The target was an Rv3235 family protein from Arcanobacterium phocae, and the binder was a nanobody, a single antibody domain that reaches its target mainly through three loops, CDR1 to CDR3. Every structure and every outcome below was computed by a prediction model; none has been tested at the bench.

Target: MKAQQPIDFDDDDRFALDRPLPADIVPATTFSARIVGQAIEVLHGHRPVRQLQSWLASGVYRALVSRAGLNQRLHGPAPQTSRPVIRRIHVNHPRRRIAEVSVVVHDGFRIRAVALRLEIHRNHWIVTALEIA

Starting nanobody: EVQLQASGGGLVQAGGSLRLSCAASRSIPNILSMGWYRQAPGKQRELVASIFSFGLLIYPDSVKGRFAISRDNAENTVYLQMNSLKPEDTAVYYCNTATQPMRAFWGQGTQVTVSS

This is the structural model for those sequences.
């Protein structure tokens, strides 16, 4: 099979993701810890999902809105007895401006695995994929 | 204007130790994390150690058991104790402080050179 991408006169787009990180970038580990903690709170009904909107790609945001709504209908808000506790974070950079992150978090009830993809947009991280098991 | 001052680098033989320190020029409110990163020529900047305000410590496997991050809570100072140094630890080491409003402060680098 020879399914090739067409040769693109704008090759810089394919390599733009290896440009240096912005000088004042928040580390991917720190950004991920905050986003995962807040996303768990959203799923539990303890945080308005709109507070995450500026950090999530639109598809990720809509998926989180939908999942939080379903959780609310099925279980109502979770008891507010503990905050999520991040247990582990691992970050891999397939490109400088792309991070693939795995997080182990205790959500107050059970251990959850979370996977994130982060990309730099307008000098800050944006979550372009989010999977919460 | 907050500035982070990293110091303690230098030349050391393999198997040796160094202690890096990073002090803020003034208090930084709402700190979420502090950490150390390094960059060798031709390589990406990589995490070396991070400490979160809620107590989590993160070390990559390459330094786990050899390096220890610590923090002086009364001062906005973070330390990196580096033991059993190897030539592959040679890099410029940068410190970082990140806050709950998504802001980060990066220090000037300090050179660590480990000779064989």
């Amino acid at each position: 099979m020879k399914a090739q991408q067409p040769i693109d006169f704008d090759d810089d787009d394919r390599f733009a993701l290896d440009r240096p990180l912005p000088a004042d970038i928040v580390p991917a580990t720190t950004f991920s810890a905050r986003i995962v903690g807040q996303a768990i709170e959203v799923l539990h009904g303890h945080r308005p999902v709109r507070q995450l909107q500026s950090w999530l790609a639109s598809g990720v945001y809509r998926a989180l809105v939908s999942r939080a709504g379903l959780n609310q209908r099925l279980h109502g808000p979770a008891p507010q007895t503990s905050r999520p506790v991040i247990r582990r974070i691992h970050v891999n950079h397939p490109r400088r401006r792309i991070a693939e992150v795995s997080v182990v978090v205790h959500d107050g009830f059970r251990i959850r695995a979370v996977a994130l993809r982060l990309e730099i947009h307008r000098n800050h991280w944006i979550v372009t994929a989010l999977e919460i098991a | 204007e907050v500035q982070l001052q990293a110091s303690g680098g230098g030349l050391v033989q393999a198997g040796g130790s160094l202690r890096l320190s990073c002090a803020a020029s003034r208090s930084i409110p709402n700190i979420l994390s502090m950490g150390w990163y390094r960059q060798a020529p031709g390589k990406q900047r990589e995490l070396v150690a991070s400490i979160f305000s809620f107590g989590l410590l993160i070390y990559p496997d390459s330094v786990k058991g050899r390096f220890a991050i610590s923090r002086d809570n009364a001062e906005n100072t973070v330390y990196l104790q580096m033991n059993s140094l190897k030539p592959e630890d040679t890099a410029v080491y940068y410190c970082n402080t990140a806050t709950q409003p998504m802001r980060a402060f990066w220090g000037q680098g300090t050179q660590v050179t480990v000779s064989s």

Residues are numbered sequentially along each chain. The modelled site combined a greasy surface with a strongly positive one. Target Val26, Phe31, Ile86 and Ile89 offered hydrophobic contact, while Arg34, Arg83, Arg88 and Arg96 supplied charge. In CDR1, binder Leu32 and Ser33 met target Thr30. In CDR2, Phe52 lay against Thr30, Ala33 and Ile89, while Phe54, Leu56 and Ile58 covered Ile86, Ile89 or both. In CDR3, Met102 sat among Val26, Phe31, Arg34 and Trp55. Framework Trp106 hydrogen-bonded to the backbone of target Ile25. This design was the first template.

## Mutant 1: p.Leu32Val/Ser33Gly/Phe52Trp/Leu56Met

These four mutations, in CDR1 and CDR2, made a mutant far less likely to bind, by the model, so the template stayed. Leu32 and Ser33 had both touched target Thr30, Ser33 through a hydrogen bond that glycine, lacking a side chain, cannot make. Phe52 and Leu56 had covered hydrophobic residues. The model could not place the mutant dependably, so the fault cannot be assigned to any one change.

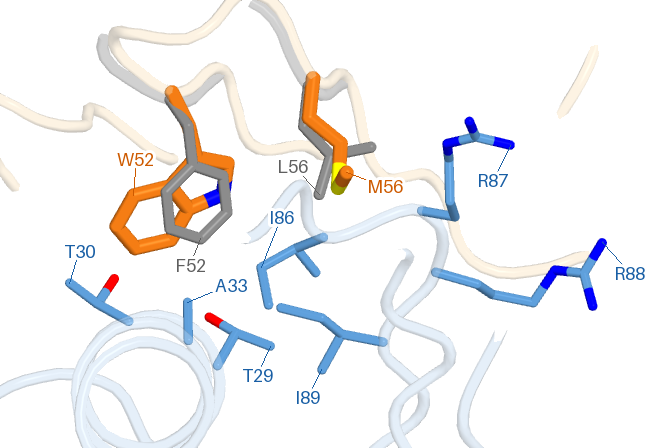
p.Phe52Trp and p.Leu56Met laid onto the earlier design's pose, near target Thr30, Ala33, Ile86 and Ile89, with the old side chains gray, the new ones orange and the target's residues blue. These views use one predicted model apiece and draw its polar contacts as dashes; some don't hold up in repeat predictions, and the text doesn't count them.

## Mutant 2: p.Phe54Asn/Leu56Asp/Met102Leu

This mutant, changed in CDR2 and CDR3, was more likely to bind, by the model, and became the template. Phe54 and Leu56 had rested on target Ile86; Asn54 and Asp56 turned to Arg83 instead, Asp56 through a salt bridge. Leu102 kept Val26, Phe31 and Trp55 but lost Arg34. Elsewhere, binder Asp61 gained a salt bridge with target Arg88. Opposite charges near Arg83 and Arg88 probably helped, though the three mutations were not separated.

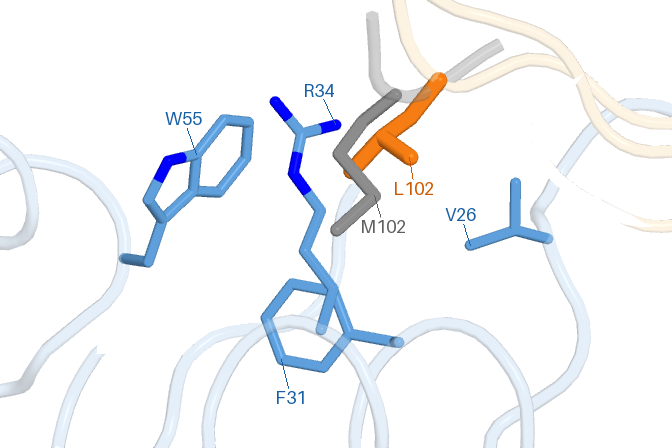
p.Met102Leu, with target Val26, Phe31, Arg34 and Trp55.

## Mutant 3: p.Phe52Tyr/Asn54Phe/Asp56Leu/Ala104Gly

Two of these mutations restored the starting residues at 54 and 56, and the whole set was predicted to destabilize the complex severely. The template was kept. Asp56 had paired with target Arg83, which an uncharged leucine cannot do, and Ala104, in CDR3, had touched Val26. No trustworthy pose emerged, and four simultaneous changes leave the cause open.

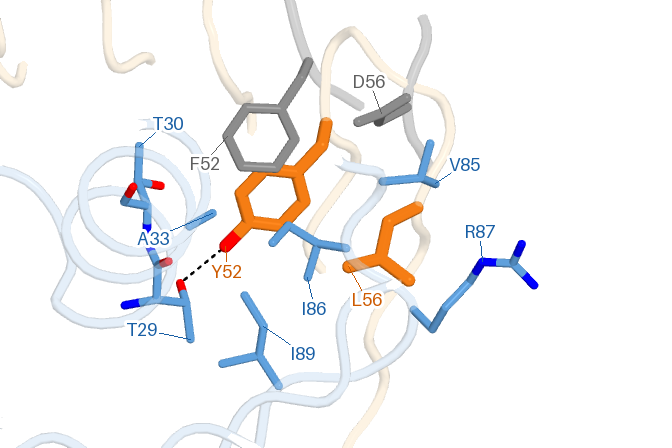
p.Phe52Tyr and p.Asp56Leu, with target Thr30, Ala33, Val85, Ile86 and Ile89.

## Mutant 4: p.Leu32Gln/Asn96Val/Arg103Glu/Ala104Gly

With one mutation in CDR1 and three in CDR3, this mutant was far less likely to bind, by the model, and was not carried forward. Leu32 had lain against target Thr30 and Arg34, and Asn96 against Pro27. Arg103 had formed a salt bridge with target Asp24; glutamate there would put two negative charges together, a plausible source of trouble. The model settled on no reliable pose, and the set was not dissected.

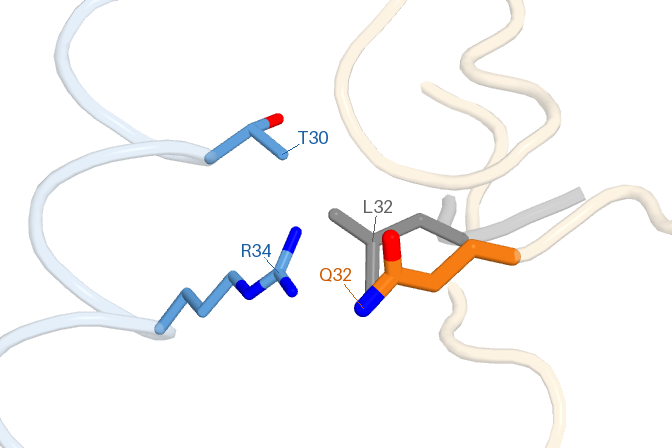
p.Leu32Gln laid onto the earlier design's pose, with target Thr30 and Arg34.

## Mutant 5: p.Phe52Tyr

This single CDR2 mutation, already seen in mutant 3, was alone enough to make binding far less likely, by the model. The template remained as it was. Phe52 had touched target Thr30 and Ala33, and Tyr52 kept only Ala33. Tyrosine is phenylalanine plus a hydroxyl, so the spot may have had no room for a larger ring. The other three changes in mutant 3 therefore remain unjudged.

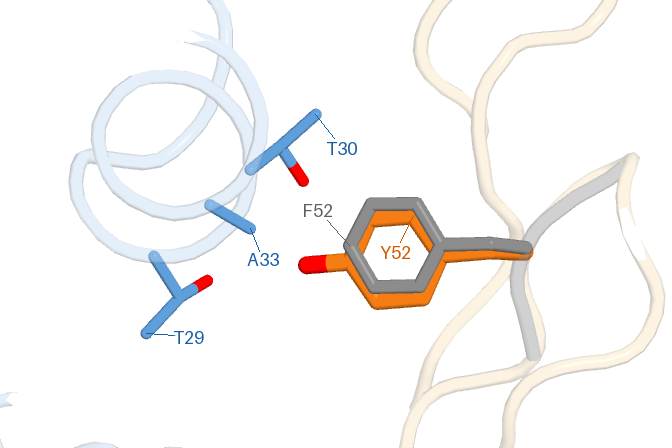
p.Phe52Tyr, with target Thr29, Thr30 and Ala33.

## Mutant 6: p.Leu57Arg/Leu102Ile/Arg103Leu

This combination of one CDR2 and two CDR3 mutations was predicted to destabilize the complex strongly, and it was dropped. Leu57 had made only slight contact with target Ile86. Leu102 had filled the space by Val26, Phe31 and Trp55, while Arg103 had been paired with Asp24, a charge interaction leucine cannot replace. The model offered no firm pose, so the contributions cannot be ranked.

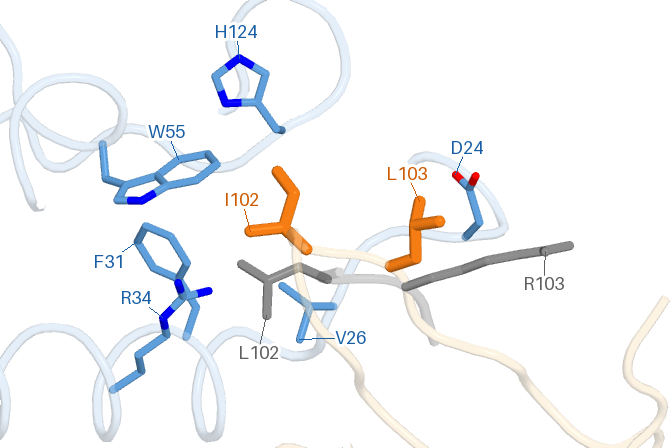
p.Leu102Ile and p.Arg103Leu, with target Asp24, Val26, Phe31, Arg34 and Trp55.

## Mutant 7: p.Phe52Asn

Replacing the CDR2 phenylalanine with asparagine made the mutant far more likely to bind, by the model, and it became the template. Yet the contact list shrank: Asn52 touched nothing on the target consistently, and Ser33 lost its hydrogen bond to Thr30. The contacts do not explain the gain directly. One inference that also fits the tyrosine result is that a bulky ring was a poor fit here and a smaller side chain relieved it.

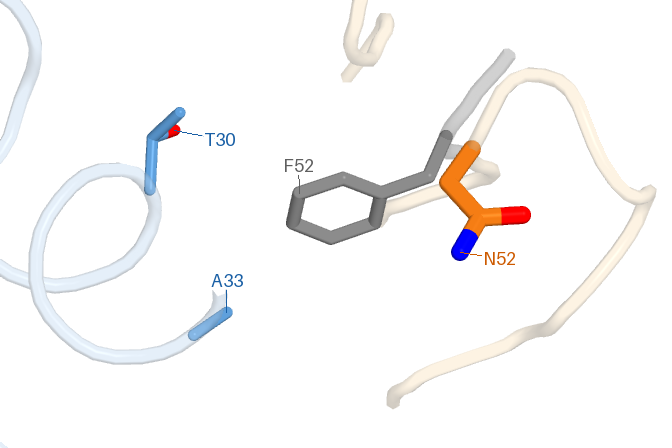
p.Phe52Asn, with target Thr30 and Ala33.

## Mutant 8: p.Asp56Gln/Leu57Ile/Ala98Thr/Pro101Arg

These mutations, two in CDR2 and two in CDR3, were together predicted to stabilize the complex, and all four entered the template. Gln56 gave up the salt bridge with target Arg83 and lay against Val85. Thr98 kept Thr30 and added Val26. Ile57 and Arg101 had no lasting contact. Elsewhere, Tyr37 gained a hydrogen bond to Thr30 and the backbone of Gln100 one to Arg34, while Arg103 lost its salt bridge with Asp24. The new contacts may have outweighed the lost ones, but no single mutation can claim the gain.

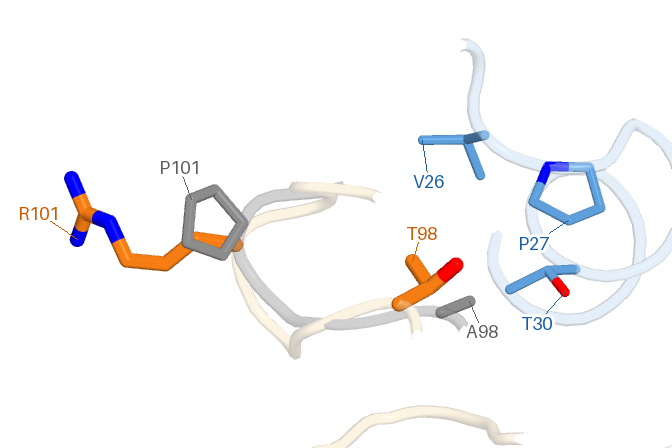
p.Ala98Thr and p.Pro101Arg, with target Val26, Pro27 and Thr30.

## Mutant 9: p.Ser33Tyr/Gln56Ser/Ile58Thr

This mutant, altered in CDR1 and CDR2, was far less likely to bind, by the model, leaving the template unchanged. Tyr33 gained contact with target Thr30, but Leu32 lost its own there. Ser56 no longer reached Val85, and Thr58 dropped both Ile86 and Ile89. Losing a greasy side chain between two isoleucines is a likely contributor, though the mutations were tested only together.

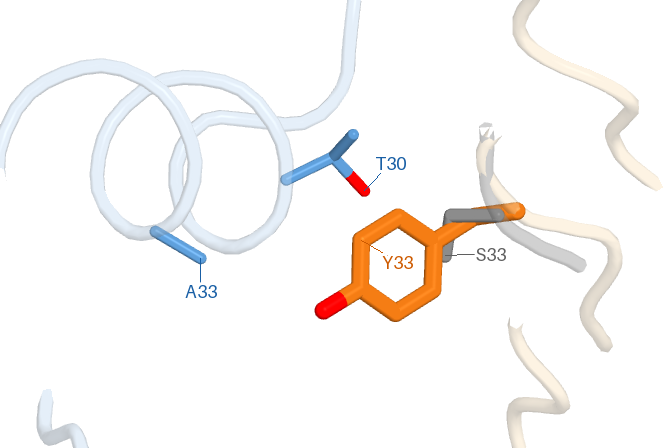
p.Ser33Tyr, with target Thr30 and Ala33.

## Mutant 10: p.Ile58Leu

This conservative CDR2 mutation left predicted binding essentially unchanged, and the template was retained. Leu58 covered target Ile86 and Ile89 just as Ile58 had. Leucine and isoleucine are equally greasy and similar in size, which probably explains the tie.

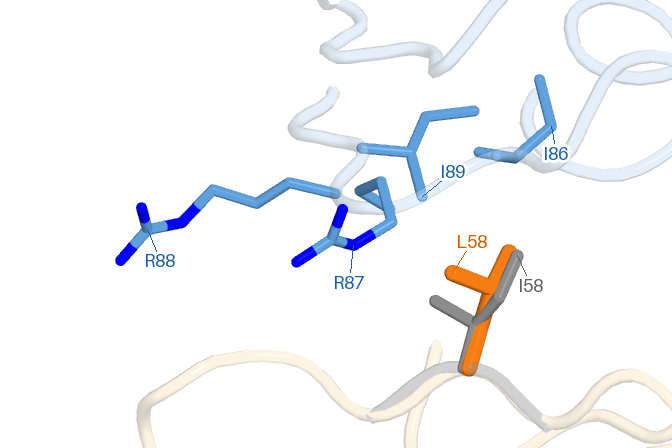
p.Ile58Leu, with target Ile86, Arg87, Arg88 and Ile89.

## Mutant 11: p.Ser33Arg/Asn54Ile/Gln100Thr/Leu102Gly

These four mutations, spread over all three CDRs, gave a mutant far less likely to bind, by the model, and none was kept. Asn54 had hydrogen-bonded to target Arg83, which isoleucine's side chain cannot do. Leu102 had reached Val26, Phe31, Arg34 and Trp55; glycine has no side chain to fill that space. That loss may weigh heavily, but the pose was unreliable and the changes came as a group.

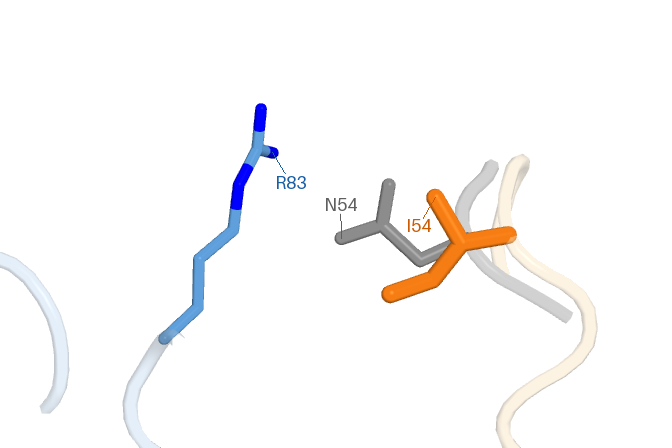
p.Asn54Ile laid onto the earlier design's pose, with target Arg83.

## Mutant 12: p.Ser33Arg/Asn96Gln/Leu102Lys

This mutant, with one CDR1 and two CDR3 mutations, was also predicted to destabilize the complex greatly, so the template stood. Asn96 had rested on target Pro27. Lys102 would bring a positive charge into a largely hydrophobic setting beside Arg34, a plausible penalty. Again the model found no pose it could support, and Ser33Arg was never tested alone.

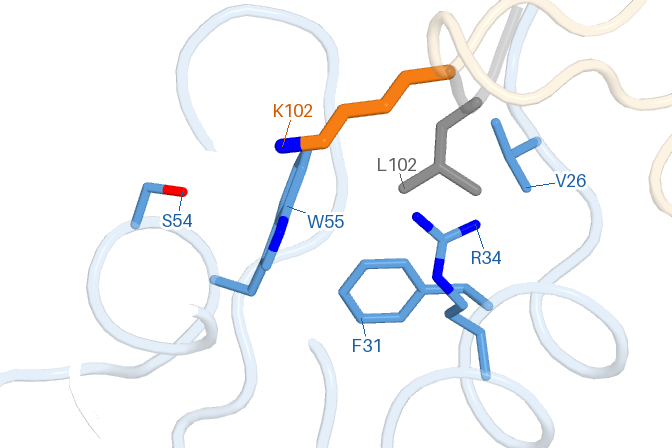
p.Leu102Lys laid onto the earlier design's pose, with target Val26, Phe31, Arg34 and Trp55.

## Mutant 13: p.Leu32Val

Shortening this one CDR1 side chain made binding far less likely, by the model, and the mutation was not adopted. Leu32 had lain against target Thr30; Val32 held no lasting contact. Both residues are hydrophobic, so reach is the likelier issue: valine may simply be too short.

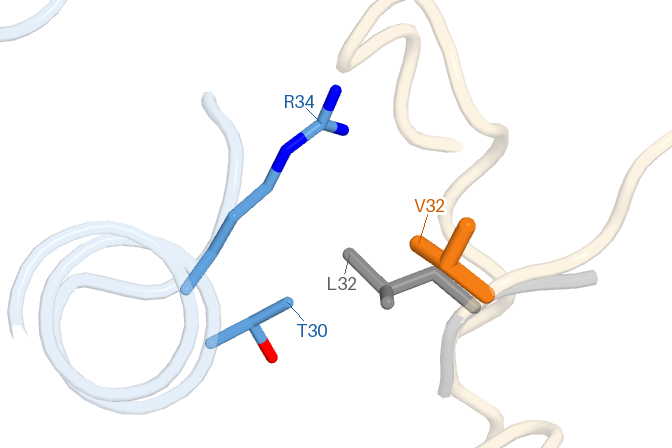
p.Leu32Val, with target Thr30 and Arg34.

## Mutant 14: p.Ile58Leu/Thr98Ile/Gln100Asn/Leu102Ile

This set, one CDR2 and three CDR3 mutations, was far less likely to bind, by the model, and the template was unaltered. The nanobody moved to another part of the target: Ile102 now lay near Ala115, Leu116 and Leu130 instead of Val26, Phe31 and Trp55. Since Ile58Leu alone had been neutral, suspicion falls on the CDR3 changes, singly or together, but the contacts do not say which.

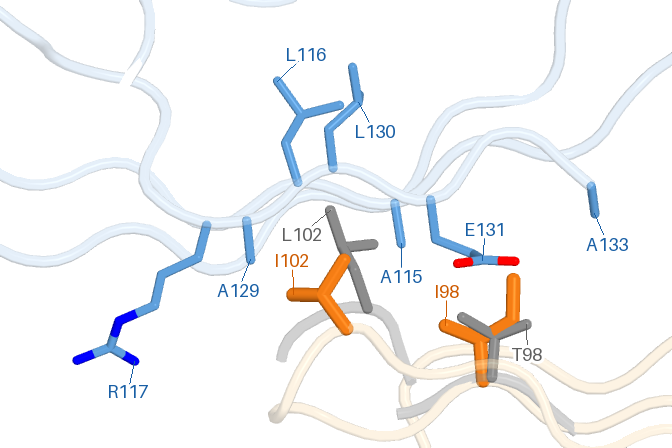
p.Leu102Ile and p.Thr98Ile, with the old binder laid onto the new pose, near target Ala115, Leu116, Arg117, Ala129 and Leu130.

## Mutant 15: p.Asn54Asp

This CDR2 mutation made no real difference to predicted binding, and Asn54 stayed in the template. A hydrogen bond to target Arg83 became a salt bridge with the same residue. Both side chains can satisfy a positively charged partner, which may be why neither was favored.

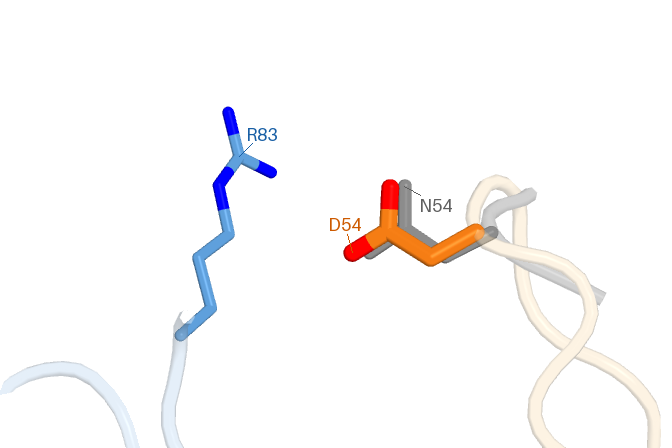
p.Asn54Asp, with target Arg83.

## Mutant 16: p.Leu32Arg

Arginine at this CDR1 position made the mutant far less likely to bind, by the model, and the template was kept. Leu32's contact with target Thr30 was not replaced by any dependable arrangement. Arginine is long enough, so its charge, close to a target surface already rich in arginine, is the more probable problem.

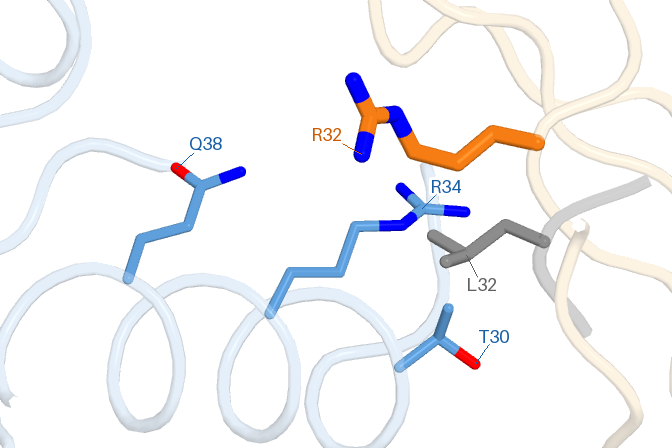
p.Leu32Arg, with target Thr30, Arg34 and Gln38.

## What this target wants from a binder

The best design overall was mutant 8, far more likely to bind than the starting nanobody, by the model. It differed from the start by p.Phe52Asn/Phe54Asn/Leu56Gln/Leu57Ile/Ala98Thr/Pro101Arg/Met102Leu.

Final nanobody: EVQLQASGGGLVQAGGSLRLSCAASRSIPNILSMGWYRQAPGKQRELVASINSNGQIIYPDSVKGRFAISRDNAENTVYLQMNSLKPEDTAVYYCNTTTQRLRAFWGQGTQVTVSS

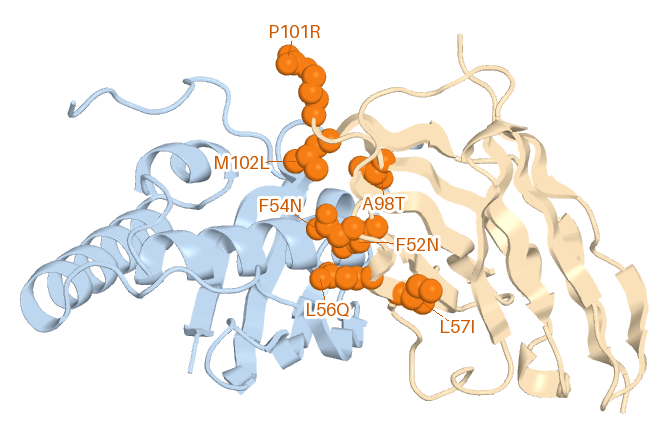
The whole final complex, with the target pale blue, the binder pale orange and the side chains that differ from the start shown as orange spheres.

The predictions favor leucine at position 32, beside target Thr30: valine and arginine each failed alone, and glutamine failed within a group. Position 52 favors a small polar residue, asparagine, over phenylalanine or tyrosine; tryptophan failed only in company. Position 58 needs a greasy side chain over Ile86 and Ile89, and isoleucine and leucine served equally well.

Position 54 suits a polar partner for Arg83, whether asparagine or aspartate. At position 56, both aspartate and glutamine appeared in improved designs, so a salt bridge there seems dispensable. Leucine at 102 is the safest choice among Val26, Phe31, Arg34 and Trp55; isoleucine, glycine and lysine all appeared in failed groups, though none was tested alone.

Around these positions, the final model also relied on Thr98 against Val26 and Thr30, Asn96 against Pro27, Asp61 paired with Arg88, and Trp106 bonded to the backbone of Ile25. The predictions advise against large rings at 52, short or charged side chains at 32, and, more tentatively, added positive charge near the target's arginines.